# A helical minibinder against a bacterial sugar phosphotransferase

The target was a protein-N(Pi)-phosphohistidine--sugar phosphotransferase from Gammaproteobacteria, or possibly one domain of it: MIGIIVSGHIHFATGMQSAVEAIVGEQASLEFIDFVPTMTTEQLEEQMISSIEKMNDGSGVLILTDVPGGSPCNRGVAIMLNRDDVQVVAGCNLPMITNACFERDGVSLDELTDIVCEIGSQSMKDMKKELAQLENNNSDSFEDEL

The starting design was a minibinder of 92 residues: SMTEEEKRAFNRRRKKKLKKYVKEFYQAVKERLDAGKETPELQELLRQALVYAKMAVRQLEEGPDTMDSVDEAFLLLVDGVVLMAIVRLRSQ

The site on the target was largely helical. It combined nonpolar residues, including Ile23, Pro95, Phe102, Ile115 and Ile119, with the acidic Glu103, Asp105, Glu111 and Glu118 and the polar Thr98, Asn99, Gln122 and Ser123. The binder met this surface with its first and third helices.

Each step made one substitution in the template, meaning the best design up to that point, and was judged against it. All structures and effects on binding were computational predictions, and none was measured.

## 1. K17R

Predicted binding after K17R was about the same, and the template was retained. Lys17, in the binder's first helix, had formed hydrogen bonds to the target backbone at Glu103 and Asp105. Arginine only grazed those residues and the adjoining Gly106 and Val107. The hydrogen bonds therefore seemed dispensable, at least while a positive charge remained near this acidic stretch.

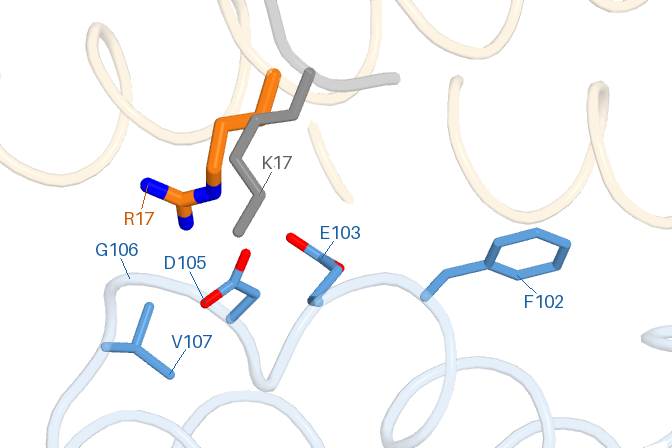
The K17R substitution, with the old side chain in gray, the new one in orange and target residues Phe102, Glu103, Asp105, Gly106 and Val107 in blue. Dashes in these pictures mark polar contacts in a single prediction; the text follows the consensus of the predictions, so the two can differ.

## 2. L18E

When L18E was introduced, the computed verdict was severe impairment. Leu18, in the first helix, had rested against the target's Glu103, and the variant could not be placed reliably on the target. A likely cause was that the new carboxylate replaced a nonpolar contact with repulsion between two acids. Leucine was kept.

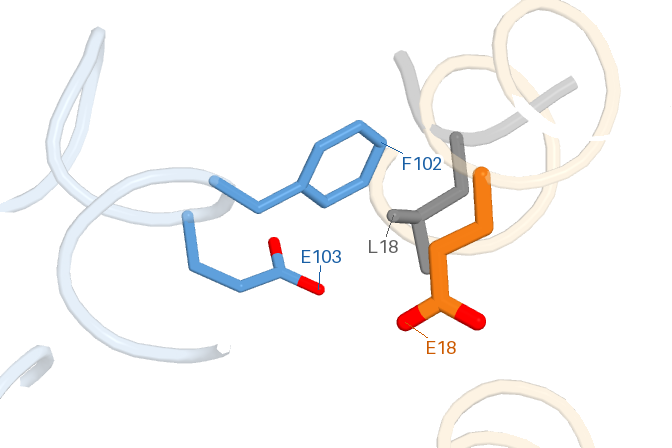
The L18E substitution beside target residues Phe102 and Glu103.

## 3. D71N

Following D71N, the binder was predicted to hold the target more tightly, and this variant became the template. Asp71, in the third helix, had lain against the target's Ile119 with its charge close to Glu118. Asparagine preserved the Ile119 contact and also met Gln122, forming a hydrogen bond with it. An amide of nearly the same shape probably helped by exchanging repulsion for a favorable polar interaction.

Contacts shifted along the first helix too. The binder's Phe10 gained the target's Val107, while the target's Glu103 lost its backbone hydrogen bond from Lys17 and its contact with Leu18.

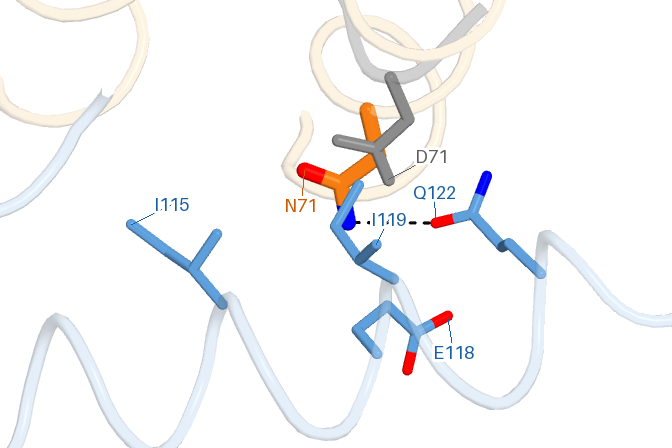
The D71N substitution among target residues Ile115, Glu118, Ile119 and Gln122.

## 4. D68E

For the D68E variant, modelled binding improved, and the substitution was carried forward with D71N. Residue 68, in the binder's third helix, made a backbone hydrogen bond to the target's Gln122 both before and after. The binder's Asn71 stopped packing against Gln122 but remained hydrogen-bonded to it. The longer side chain may have given the carboxylate more freedom, but the contacts did not explain the gain.

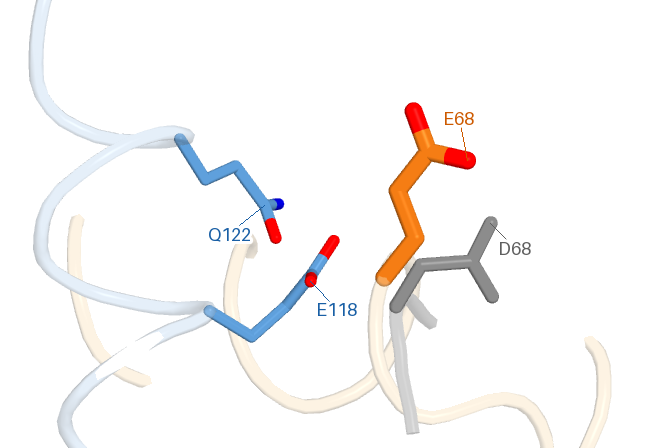
The D68E substitution with target residues Glu118 and Gln122.

## 5. E68Q

Computed binding after E68Q was essentially unchanged, so Glu68 stayed in the template. Glutamine kept the backbone hydrogen bond to the target's Gln122 and added a hydrogen bond to Glu118. Although an acid had again become an amide, as at binder position 71, the added bond brought no evident advantage here.

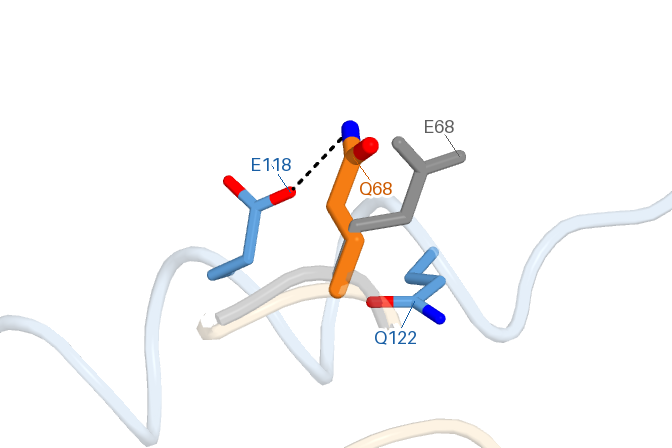
The E68Q substitution with target residues Glu118 and Gln122.

## 6. R14F

With R14F introduced, the prediction was a large loss of binding. Arg14, in the first helix, had formed a salt bridge with the target's Glu103 while lying against Ile115. The variant had no dependable bound arrangement. Phenylalanine offered nonpolar surface but could not pair with a carboxylate, which suggested that the salt bridge mattered. Arginine was retained.

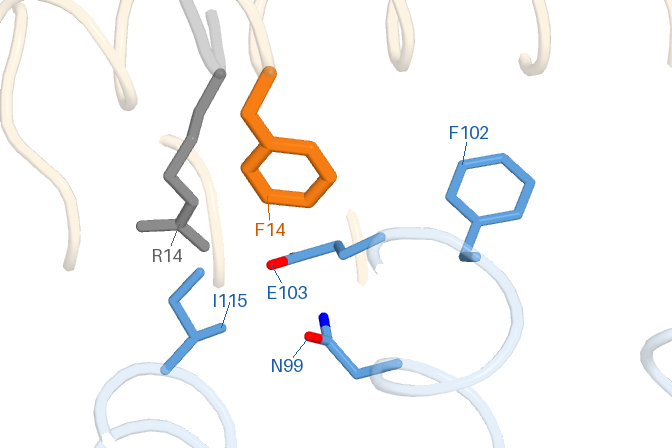
The R14F substitution near target residues Asn99, Phe102, Glu103 and Ile115.

## 7. E72W

Following E72W, the binder was expected to bind less tightly, and the template stood. Glu72, in the third helix, had made a salt bridge with Lys125 in a target loop, whereas tryptophan merely brushed the target's Gln122. The binder's Lys17 regained its hydrogen bond to the backbone of target Glu103, but this apparently did not make up for trading a charge pair for a ring with little to rest on.

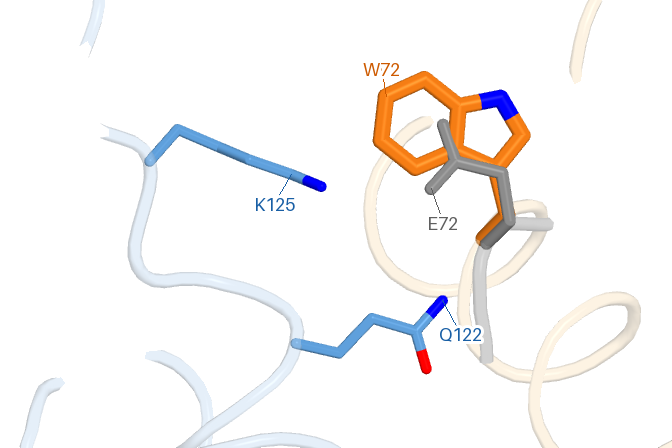
The E72W substitution with target residues Gln122 and Lys125.

## 8. N71I

For the N71I variant, predicted binding deteriorated sharply. The template's Asn71 had combined contact with the target's Ile119 and a hydrogen bond to Gln122. With isoleucine, no trustworthy model of the complex emerged. Its side chain could not form that hydrogen bond, and its branching near the backbone may also have fitted poorly. Asparagine stayed.

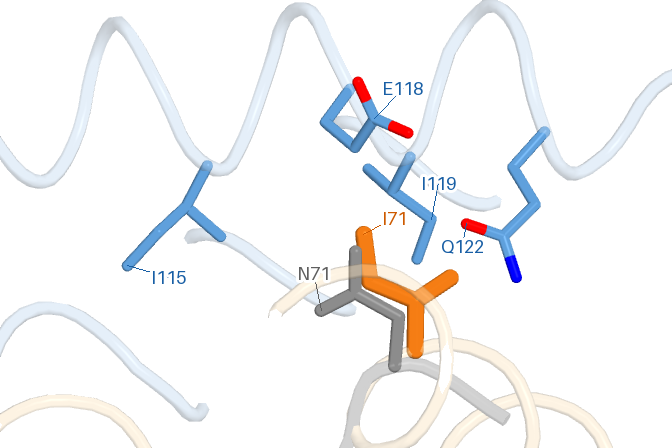
The N71I substitution among target residues Ile115, Glu118, Ile119 and Gln122.

## 9. N71L

Binding after N71L was computed to be far weaker, and the variant, whose position on the target was uncertain, was set aside. Leucine suits helices and branches farther from the backbone than isoleucine, so branching alone was an unlikely explanation for both losses. Together they suggested that the space by the target's Ile119 and Gln122 called for a compact polar group.

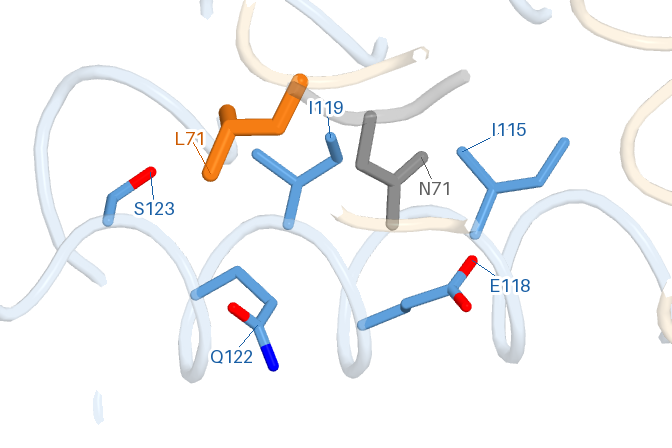
The N71L substitution among target residues Ile115, Glu118, Ile119, Gln122 and Ser123.

## 10. R14M

When R14M was introduced, the modelled result was a major impairment, and the template kept Arg14. Methionine is long and flexible and might have imitated arginine's contact with the target's Ile115, but it had no charge to offer Glu103. The binder found no well-defined placement, which made it harder to blame the phenylalanine result on ring shape alone.

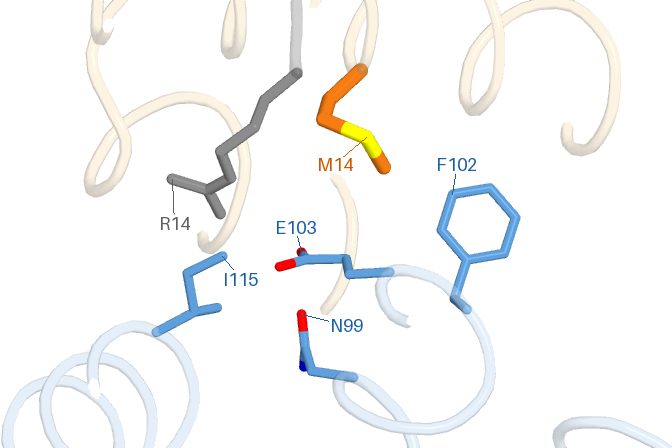
The R14M substitution near target residues Asn99, Phe102, Glu103 and Ile115.

## 11. L75D

Following L75D, the binder was predicted to bind much less tightly. Leu75, in the third helix, had nestled against the target's Ile119, Gln122 and Ser123, and the variant gave no credible bound structure. Aspartate probably removed useful nonpolar surface while putting a charge where water could not readily reach it. Leucine remained in the template.

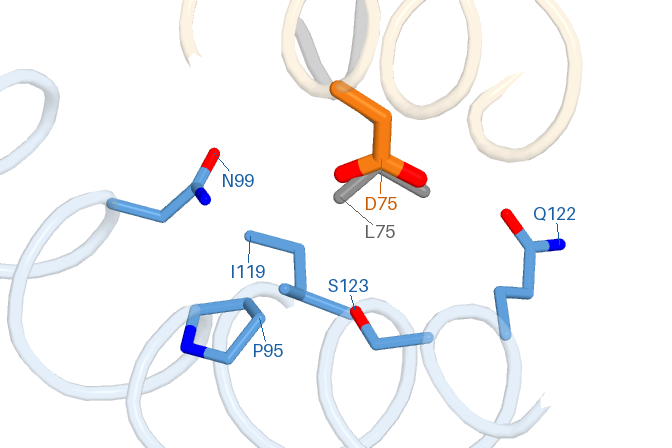
The L75D substitution among target residues Pro95, Asn99, Ile119, Gln122 and Ser123.

## 12. M67E

For the M67E variant, computed binding deteriorated, and methionine was kept. Met67, in the third helix, had stretched across the target's Asp114, Ile115 and Glu118. Glutamate touched only Glu118, bringing like charges together. Lost packing and added repulsion plausibly accounted for the decline, which occurred even though the binder's Lys17 recovered its hydrogen bond to the backbone of target Glu103.

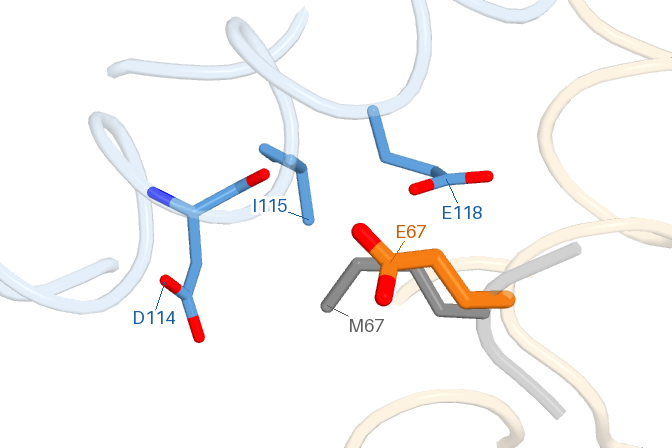
The M67E substitution beside target residues Asp114, Ile115 and Glu118.

## 13. R14H

Predicted binding after R14H was far weaker, leaving the template unchanged. The complex was too uncertain for new contacts to be assigned. Histidine can form hydrogen bonds, but it is shorter than arginine and mostly uncharged at neutral pH. Polarity alone thus seemed unable to replace the salt bridge to the target's Glu103 and the contact with Ile115.

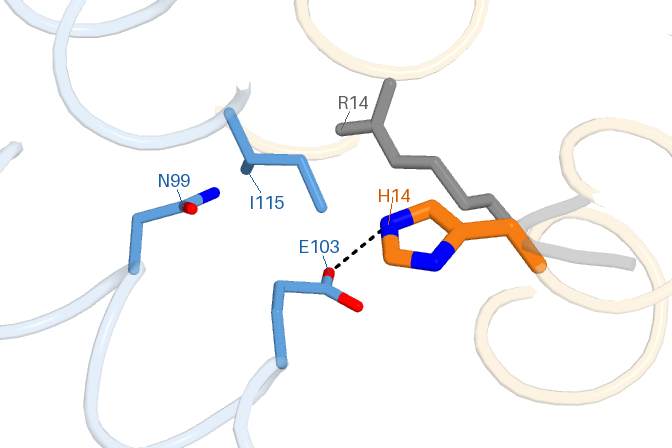
The R14H substitution near target residues Asn99, Glu103 and Ile115.

## 14. V78L

When V78L was introduced, the computed verdict was a large improvement, and it joined D71N and D68E in the template. Val78, in the third helix, had scarcely reached the target's Thr98. Leucine, one carbon longer, settled against both Thr98 and Pro95. The extra reach probably filled a gap at the interface, burying nonpolar surface without adding a polar group in need of a partner.

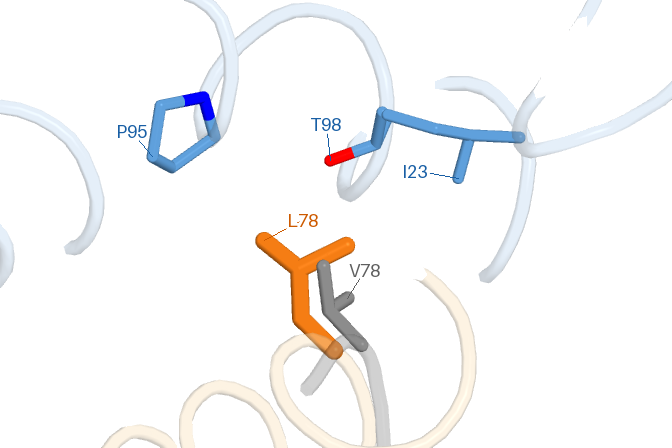
The V78L substitution with target residues Ile23, Pro95 and Thr98.

## 15. V81M

Following V81M, the binder was expected to bind about as tightly as the template, which kept valine. Val81, in the third helix, had contacted the target's Ile23, and methionine reached Phe102 as well. Elsewhere, the binder's Ala85 gained contact with target Ile23, while its Met67 lost contact with target Asp114. These changes may have offset one another, or valine may already have supplied the packing that mattered.

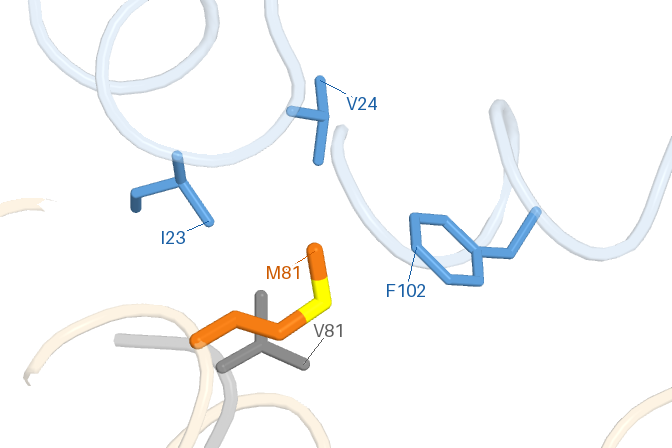
The V81M substitution with target residues Ile23, Val24 and Phe102.

## 16. K54E

For the K54E variant, modelled binding remained much as before, and the substitution was not adopted. Position 54 lay in the binder's second helix, where neither lysine nor glutamate made a persistent contact with the target. That lack of a partner probably explained why even a reversal of charge was tolerated.

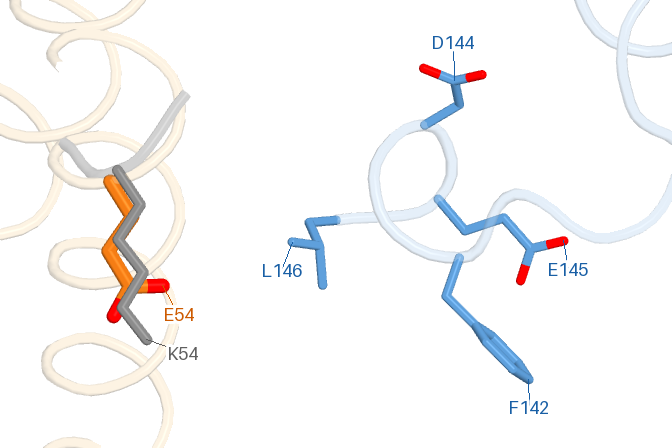
The K54E substitution with target residues Phe142, Asp144, Glu145 and Leu146.

## 17. V57F

Binding after V57F was predicted to be about the same, so valine stayed. Val57, also in the second helix, had no lasting contact with the target, whereas phenylalanine reached the target's terminal residue, Leu146. Chain ends are often mobile, which may be why this chemically well-matched contact added little.

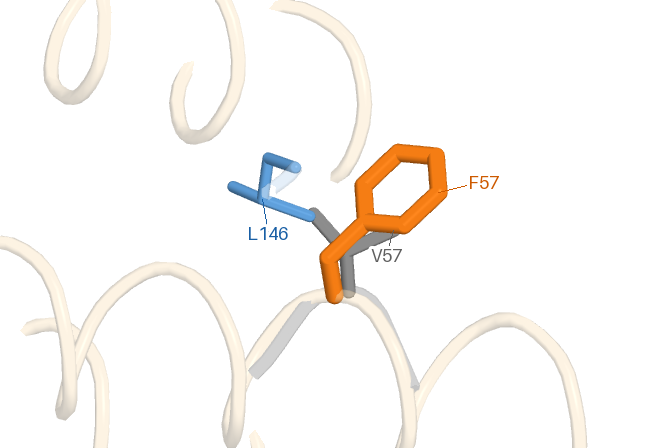
The V57F substitution with target residue Leu146.

## 18. F10Y

With F10Y introduced, the prediction was impaired binding, and phenylalanine was retained. Phe10, in the first helix, had lain against the target's Val107, Glu111 and Ile115. Tyrosine kept the latter two but lost Val107. Its hydroxyl may have been poorly accommodated beside that nonpolar side chain, displacing the ring.

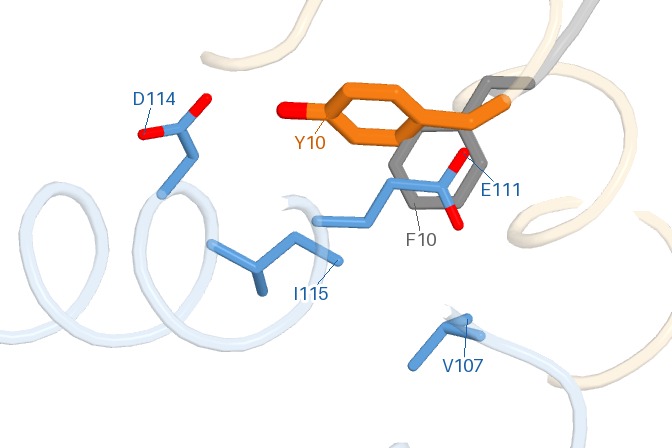
The F10Y substitution among target residues Val107, Glu111, Asp114 and Ile115.

## 19. R14W

Following R14W, the binder was computed to bind far less tightly, and the template stood. No reliable binding geometry was obtained. The bulky indole could not reproduce arginine's salt bridge to the target's Glu103 and may have crowded Ile115. Since phenylalanine, methionine and histidine had fared similarly, loss of a long, positively charged side chain was the simplest shared explanation.

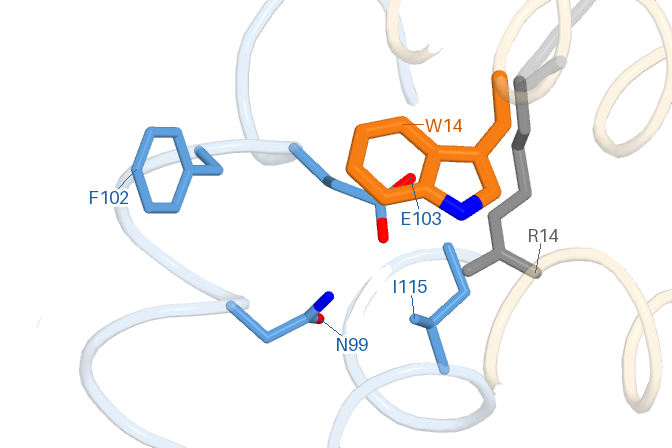
The R14W variant laid onto the template's pose, with target residues Asn99, Phe102, Glu103 and Ile115.

## The resulting design and the preferences of the site

The best design carried D68E, D71N and V78L: SMTEEEKRAFNRRRKKKLKKYVKEFYQAVKERLDAGKETPELQELLRQALVYAKMAVRQLEEGPDTMESVNEAFLLLLDGVVLMAIVRLRSQ

Its interface was modelled with confidence, and its predicted binding was far better than that of the starting design.

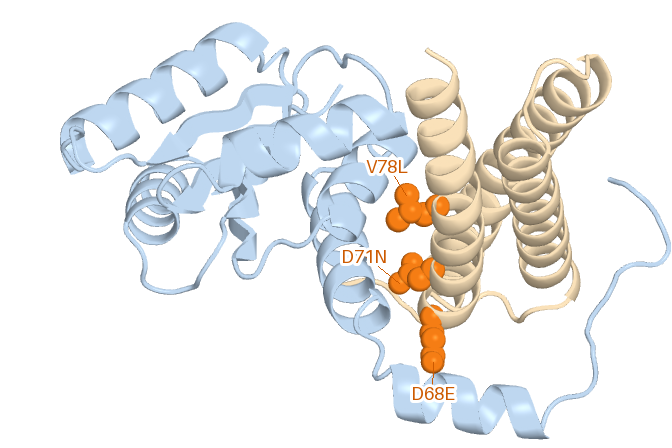
The whole final complex, with the target in pale blue, the binder in pale orange and the side chains changed by D68E, D71N and V78L as orange spheres.

In the binder's first helix, the predictions favored arginine at position 14, paired with the target's Glu103, and strongly disfavored every replacement tried. They preferred phenylalanine to tyrosine at position 10, and leucine to glutamate at 18. Position 17 accepted either lysine or arginine.

In the third helix, they favored nonpolar side chains long enough to meet the target: Met67 against its Ile115, Leu75 against its Ile119, and Leu78 against its Pro95 and Thr98. Among these, position 71 was best served by a small neutral amide bonded to the target's Gln122, and position 72 by glutamate paired with the target's Lys125. Glutamate was preferred to aspartate at 68, with glutamine doing about as well. The binder's Tyr21, Phe74 and Val82 also lined the interface but were never varied, so their importance remained untested.

The changes to avoid, by these predictions, were acids at binder positions 18, 67, 71 and 75, branched nonpolar side chains at 71, and loss of the salt bridges at 14 and 72. Added contacts at 57 and 81 brought no clear benefit. The modelled site favored close nonpolar packing, with each charge suited to its immediate neighbors on the target.